Biochemist: The target is the stage 0 sporulation protein A homolog from Clostridiaceae: MMQKGKIIIAVGNIETATKLKTLLTQEGYDIIALCTSGNELIRLVMQYSPDLVLVGYKFKDMSLLDAYENLVDYTSFLALVNEPYRSYIEEDTDIYCMGTKISSVLLTNAIDLIFQSKRRIKKLKQKVEKLEHTLEDRKLIEKAKGQLMSTSGLTENEAFRYMQKISMDSGRRMKDIASLILQELE

The starting minibinder is: NKEELKKEFEKRFKKVKKAAEKYGASEKIRRRLEKLYKIYKEDDFDDEQLELLIDELKFLYKRVMSEN

Modelled complex:
């Protein structure tokens, strides 16, 4: 992945889109496509997996909110829209919004903060996934331990040490030993 | 003019609201419709912005009719 990220520009004015492309490319972003329709945007997002879509008020074929609903799980949106219309689209969505009369510095700073936030969220999701796997492993080990206690008359400590010994002797992880025990004891 | 655009908005809003009630539009669509009317009532839009609100009603109507 490039240092900053991949962007699709989906504003309706091609002159504005080209100026934005030039600016953001100079700032190190990868502008992978320009489009003006929501249907084309949906196709491009699925094909290229952009980190951010820069949009305006609407598309020629659908509202911004319609495109968002199709794509909310696949990409982030930054909308360049003014009040009071901004309030309409911000409510109940994860669309980032800023006004249309902003400096290039403010735009690039906003995009940088969005990407920083996305990296932090990704790291947190990875930690949660790892913790979920750890909890699943512990549940499996507890289940196997309980099975040993009920079928073999071992105490909790004895069942755990039995599993530990097999794990150490075989070089297998405790979760793998637990799976084997559960398969054999059915 | 602005007055004509406001009349068109009101007319289209009623049409979309009736369709949403008749065909059972989703909670999201109902909420979008009500929020749109709220900002229309509470704020002063210029002609260009009023056209955007009218376009939103057109898309909402299309959405309601395509869901049913």

Structural biologist: Every structure and outcome here comes from computer prediction, with no experimental confirmation.

Biochemist: The binder's K35, in helix 2, rests against target Y88 and E91 and forms a salt bridge with E91. Is K35A a gain or a loss for binding?

Structural biologist: A predicted loss. Alanine still touches Y88 but no longer reaches E91, so the missing length and charge probably matter.

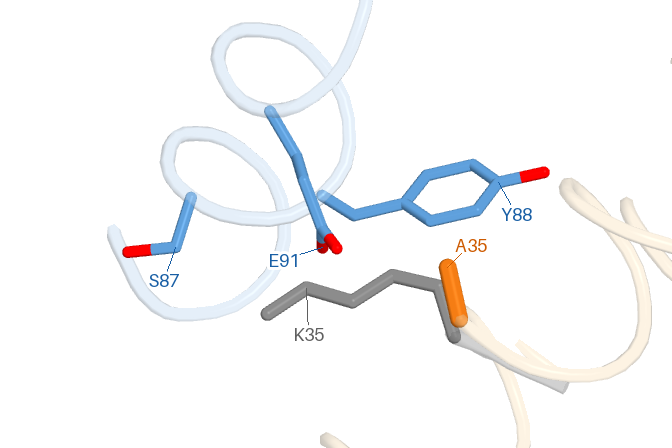
K35A beside target S87, Y88 and E91, with the old side chain gray, the new one orange and target residues blue. Only one of the repeated predictions is pictured each time, with dashes for its possible hydrogen bonds; the text goes by what most predictions agree on, which may be fewer bonds.

Biochemist: Next door, binder L36 leans on target Y88. If L36F were built, would it beat the parent sequence?

Structural biologist: Probably not; it is predicted to fall far short. Phenylalanine still meets Y88, but binder E56 loses its hydrogen bond and packing with that tyrosine, and binder D55 its packing with target K58. The larger ring may crowd its neighbors out of place.

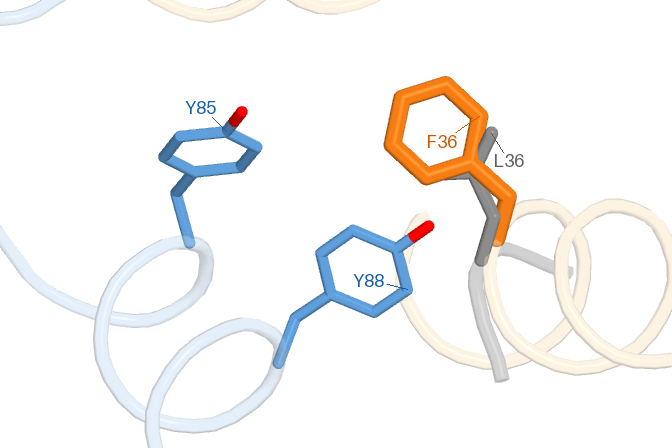
L36F with target Y85 and Y88.

Biochemist: In helix 3, binder F59 lies across the target loop at D61, M62 and S63. Does F59T gain or lose affinity?

Structural biologist: It loses a great deal of predicted affinity. Threonine only grazes target S63 and D66, and binder R32 loses its hydrogen bond to S63. A small side chain seems unable to cover this loop.

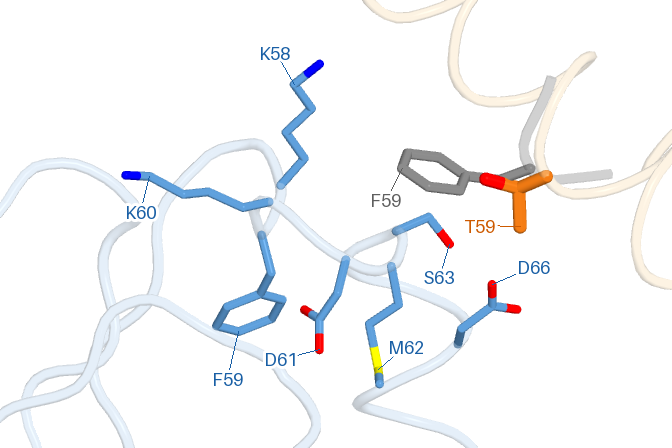
F59T with the target stretch from K58 to S63, and D66.

Biochemist: Does F59M, putting a longer, flexible side chain against that loop, improve binding?

Structural biologist: No, the model shows a large regression. Methionine holds only target M62, and binder R32, D55 and E56 also lose contacts. Hydrophobicity alone appears insufficient; the ring's broad, flat face probably matters.

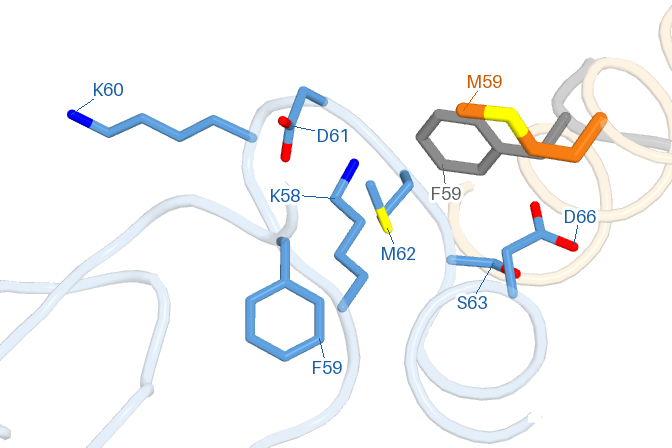
F59M with target residues K58 through S63, and D66.

Biochemist: Back to binder K35 and its contacts with target Y88 and E91. Does K35V compromise recognition?

Structural biologist: Yes, predicted recognition suffers. Valine touches both residues but cannot form the salt bridge, a likely cost. Binder R32 also trades its hydrogen bond to target S63 for contact with Y88.

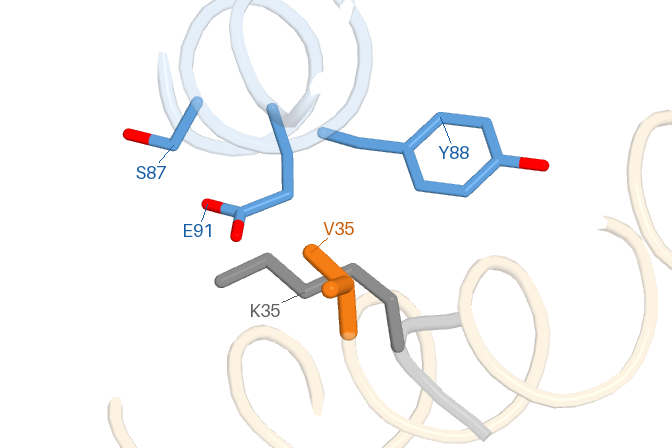
K35V with target S87, Y88 and E91.

Biochemist: Binder R31 pairs with target E91 and D92, L52 contacts target Y57 and K58, F59 covers the loop, and R63 pairs with target D66 and E69. Does R31K/L52R/F59Y/R63Q improve recognition?

Structural biologist: No, predicted recognition is much worse, and the model cannot place the binder reliably. Removing the charge at 63 or putting arginine near target K58 could hurt, but no mutation can be singled out.

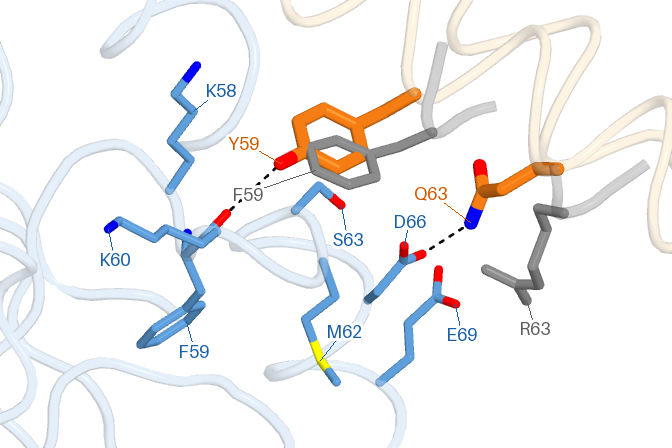
F59Y and R63Q with nearby target residues, including M62, S63, D66 and E69.

Biochemist: D43, in the binder loop between helices 2 and 3, touches target P84. Is D43Y a gain or a loss?

Structural biologist: Seemingly a large loss, with no dependable bound structure predicted. Tyrosine might be too bulky or might disturb the loop, but the modest original contact does not explain so large an effect.

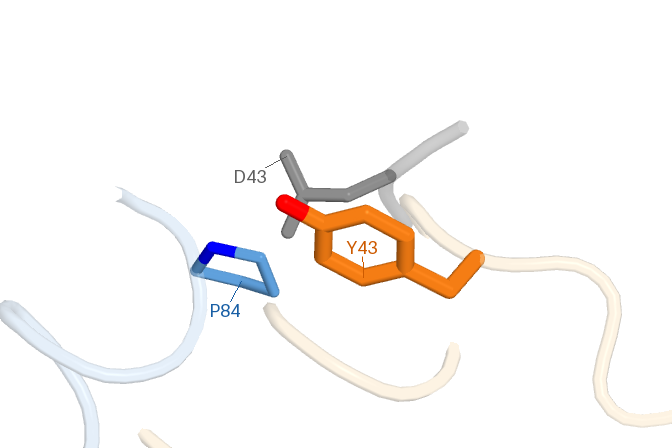
D43Y beside target P84.

Biochemist: Would K35L, putting leucine where the binder's lysine meets target Y88 and E91, beat the parent sequence?

Structural biologist: Probably not; it falls short in the prediction. Leucine touches both, while binder R32 gains Y88 but loses its bonds to target S63 and D66. As with alanine and valine, a nonpolar group seems a poor partner for E91.

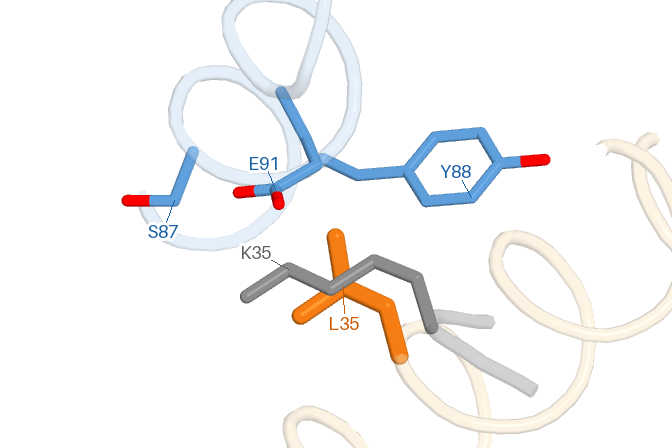
K35L with target S87, Y88 and E91.

Biochemist: Binder R32, in helix 2, hydrogen-bonds to target S63, rests on L65 and forms salt bridges with D66 and E69. Does R32G gain or lose affinity?

Structural biologist: Predicted affinity drops sharply, and the binder's position becomes uncertain. Glycine offers this acidic patch no side chain and may also loosen the helix.

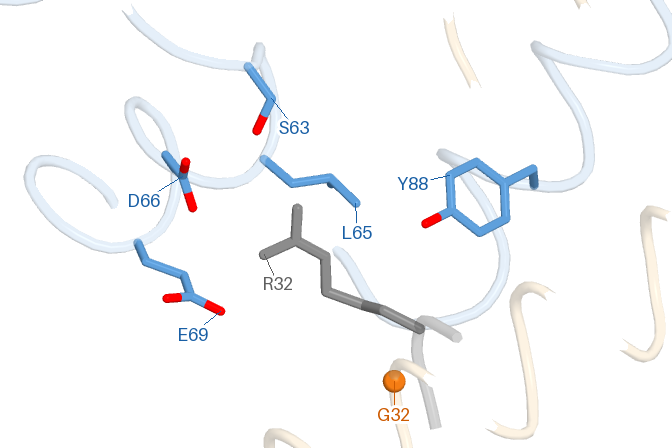
R32G with target S63, L65, D66, E69 and Y88.

Biochemist: Binder D55, in helix 3, lies against target K58 and forms a salt bridge with it. Is D55L an improvement?

Structural biologist: No; predicted binding is neither better nor worse, so aspartate stays. Leucine gives up K58 and just brushes the target's F59. Other contacts shift, with binder E56 gaining a hydrogen bond to target S63, which may offset the lost salt bridge.

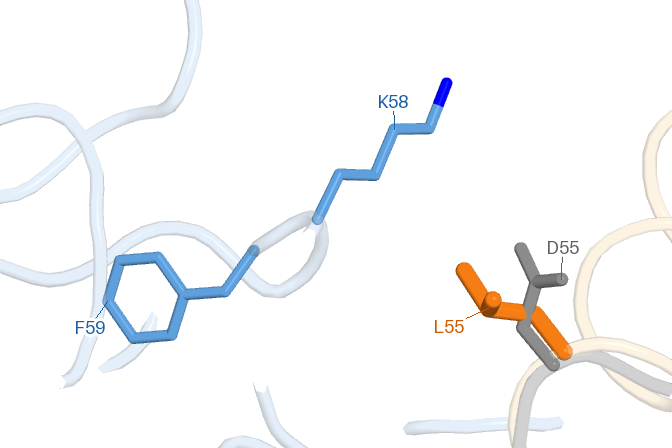
D55L with the target's K58 and F59.

Biochemist: Binder K38, in helix 2, has no lasting contact with the target. Does K38R compromise recognition?

Structural biologist: No, predicted recognition improves. Arginine forms a salt bridge with target E91, probably helped by its longer reach and broad charged tip. This mutant becomes the parent sequence.

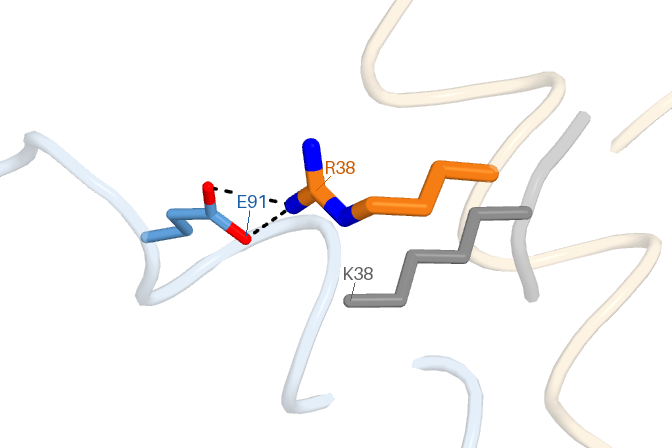
K38R with target E91.

Biochemist: Binder R38 now pairs with target E91, I39 touches Y88, F45 in the loop touches P84 and Y85, and L53 in helix 3 touches Y85. Does R38Y/I39V/F45L/L53V improve recognition?

Structural biologist: No, it worsens in the model. Binder Y38 and V53 make no stable contact, V39 meets target P84 and Y88, and L45 keeps only P84. Losing the salt bridge and thinning the packing against Y85 are both plausible causes, and this mutant cannot separate them.

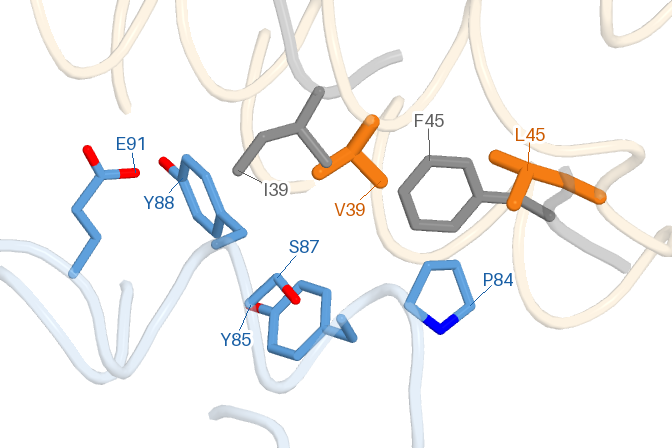
I39V and F45L with target P84, Y85, S87, Y88 and E91.

Biochemist: In this parent sequence, binder K35 lies against target Y88 and E91 and hydrogen-bonds to their backbone. Is K35S a gain or a loss?

Structural biologist: Seemingly a loss. Serine touches Y88 and hydrogen-bonds to E91, but the backbone bonds go, so lysine's reach may be what is missed. Elsewhere, binder K28 gains a salt bridge to target E69, while binder R32, D43 and L52 lose contacts with target S63, P84 and K58, respectively.

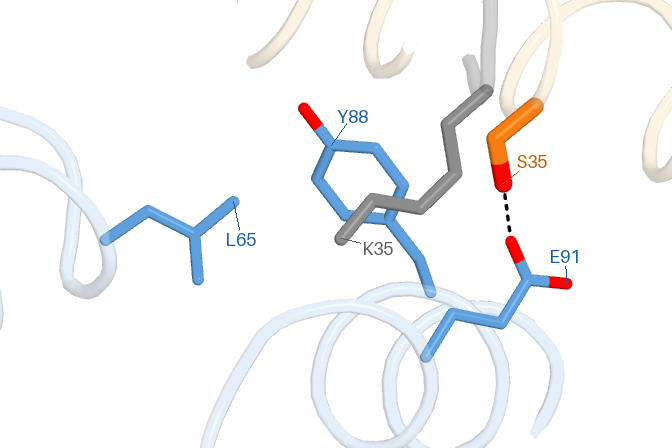
K35S with target L65, Y88 and E91.

Biochemist: Binder L36 touches target Y88, Q49 bonds to the backbone of N82 and E83 and touches Y85, K62 skims D61, and R63 pairs with D66 and E69. Would L36Y/Q49R/K62A/R63N beat the parent sequence?

Structural biologist: Probably not; it is predicted to fall far short, with no trustworthy placement. A ring at 36 recalls L36F, and position 63 again loses its charge, but the blame cannot be assigned.

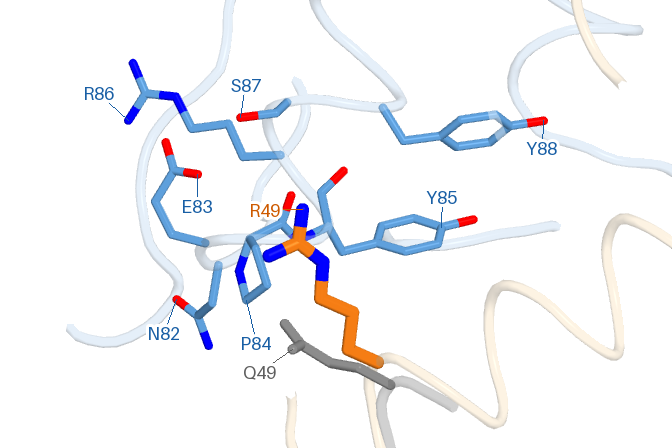
Q49R, with the mutant laid onto the parent sequence's pose, beside target residues N82 through Y88.

Biochemist: Binder E34, in helix 2, has no steady partner, K35 engages target Y88 and E91, F45 touches P84 and Y85, and L53 touches Y85. Does E34R/K35S/F45L/L53F gain or lose affinity?

Structural biologist: It gains predicted affinity and becomes the parent sequence. Binder F53 spans target P84 and Y85, L45 keeps P84, and S35 touches Y88 and hydrogen-bonds to E91. Binder R31 and R32 gain salt bridges to target D92, though R32 loses S63. The ring at 53 may fill room freed at 45, and R34, still without a partner, may suit the acidic surroundings. Since K35S alone fared worse, the gain presumably needs the other mutations, but none is isolated.

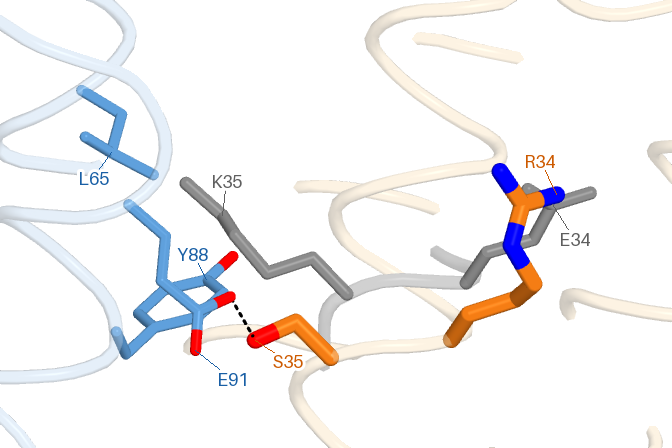
K35S and E34R with target L65, Y88 and E91.

Biochemist: Binder L52, in helix 3, now sits against target Y57, K58 and Y85. Is L52D an improvement?

Structural biologist: No; predicted binding is about even, so leucine stays. Aspartate forms a salt bridge with K58 and a hydrogen bond with Y85, while binder E56 switches its hydrogen bonding from Y85 to target Y57 and Y88. The polar gains seem to balance the lost packing.

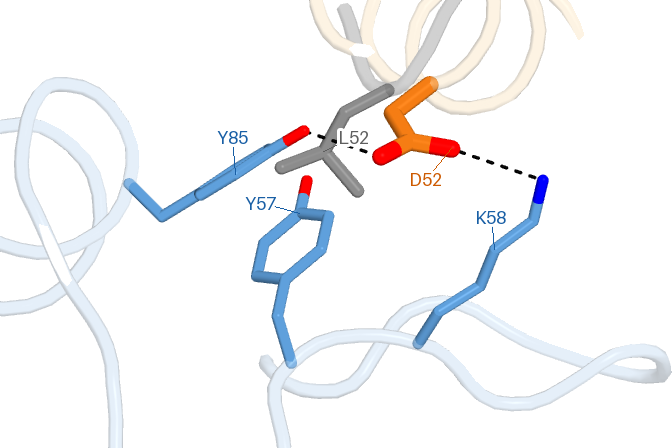
L52D with target Y57, K58 and Y85.

Biochemist: Which design comes out best overall?

Structural biologist: The one carrying E34R/K35S/K38R/F45L/L53F, predicted to bind far better than the start, with a confidently modelled interface: NKEELKKEFEKRFKKVKKAAEKYGASEKIRRRLRSLYRIYKEDDLDDEQLELFIDELKFLYKRVMSEN

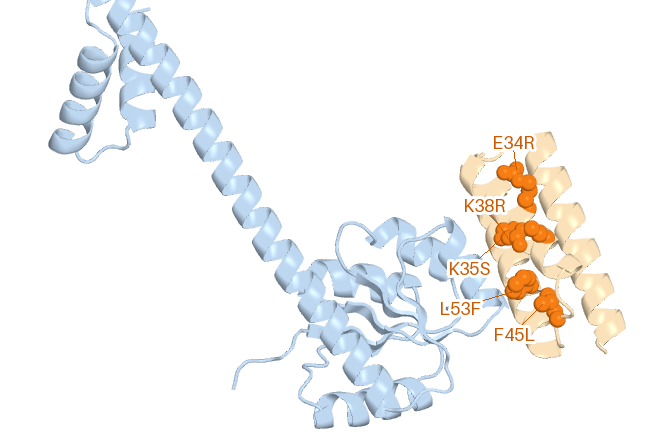
The final complex, with the target pale blue, the binder pale orange and side chains that differ from the start as orange spheres.

Biochemist: What does this target want from a binder?

Structural biologist: The predictions favor positive charge facing its acidic helices: binder R32 and R63 toward target D66 and E69, R38 toward E91, and R31 and R32 toward D92. They favor phenylalanine at binder 59 over the target's D61 to S63 loop, and close packing around target P84, Y85 and Y88 from binder L36, I39, L45 and F53, with E56 adding a hydrogen bond. Binder 35 prefers lysine among single mutations, though serine is accommodated in the final combination. Binder 52 tolerates leucine or aspartate, and so does 55, each tried separately.

The predictions argue against a ring at binder 36, tyrosine at 43, glycine at 32, threonine or methionine at 59, and nonpolar replacements at 35. Removing the charge at 63 is also suspect, though it was only tried alongside other mutations.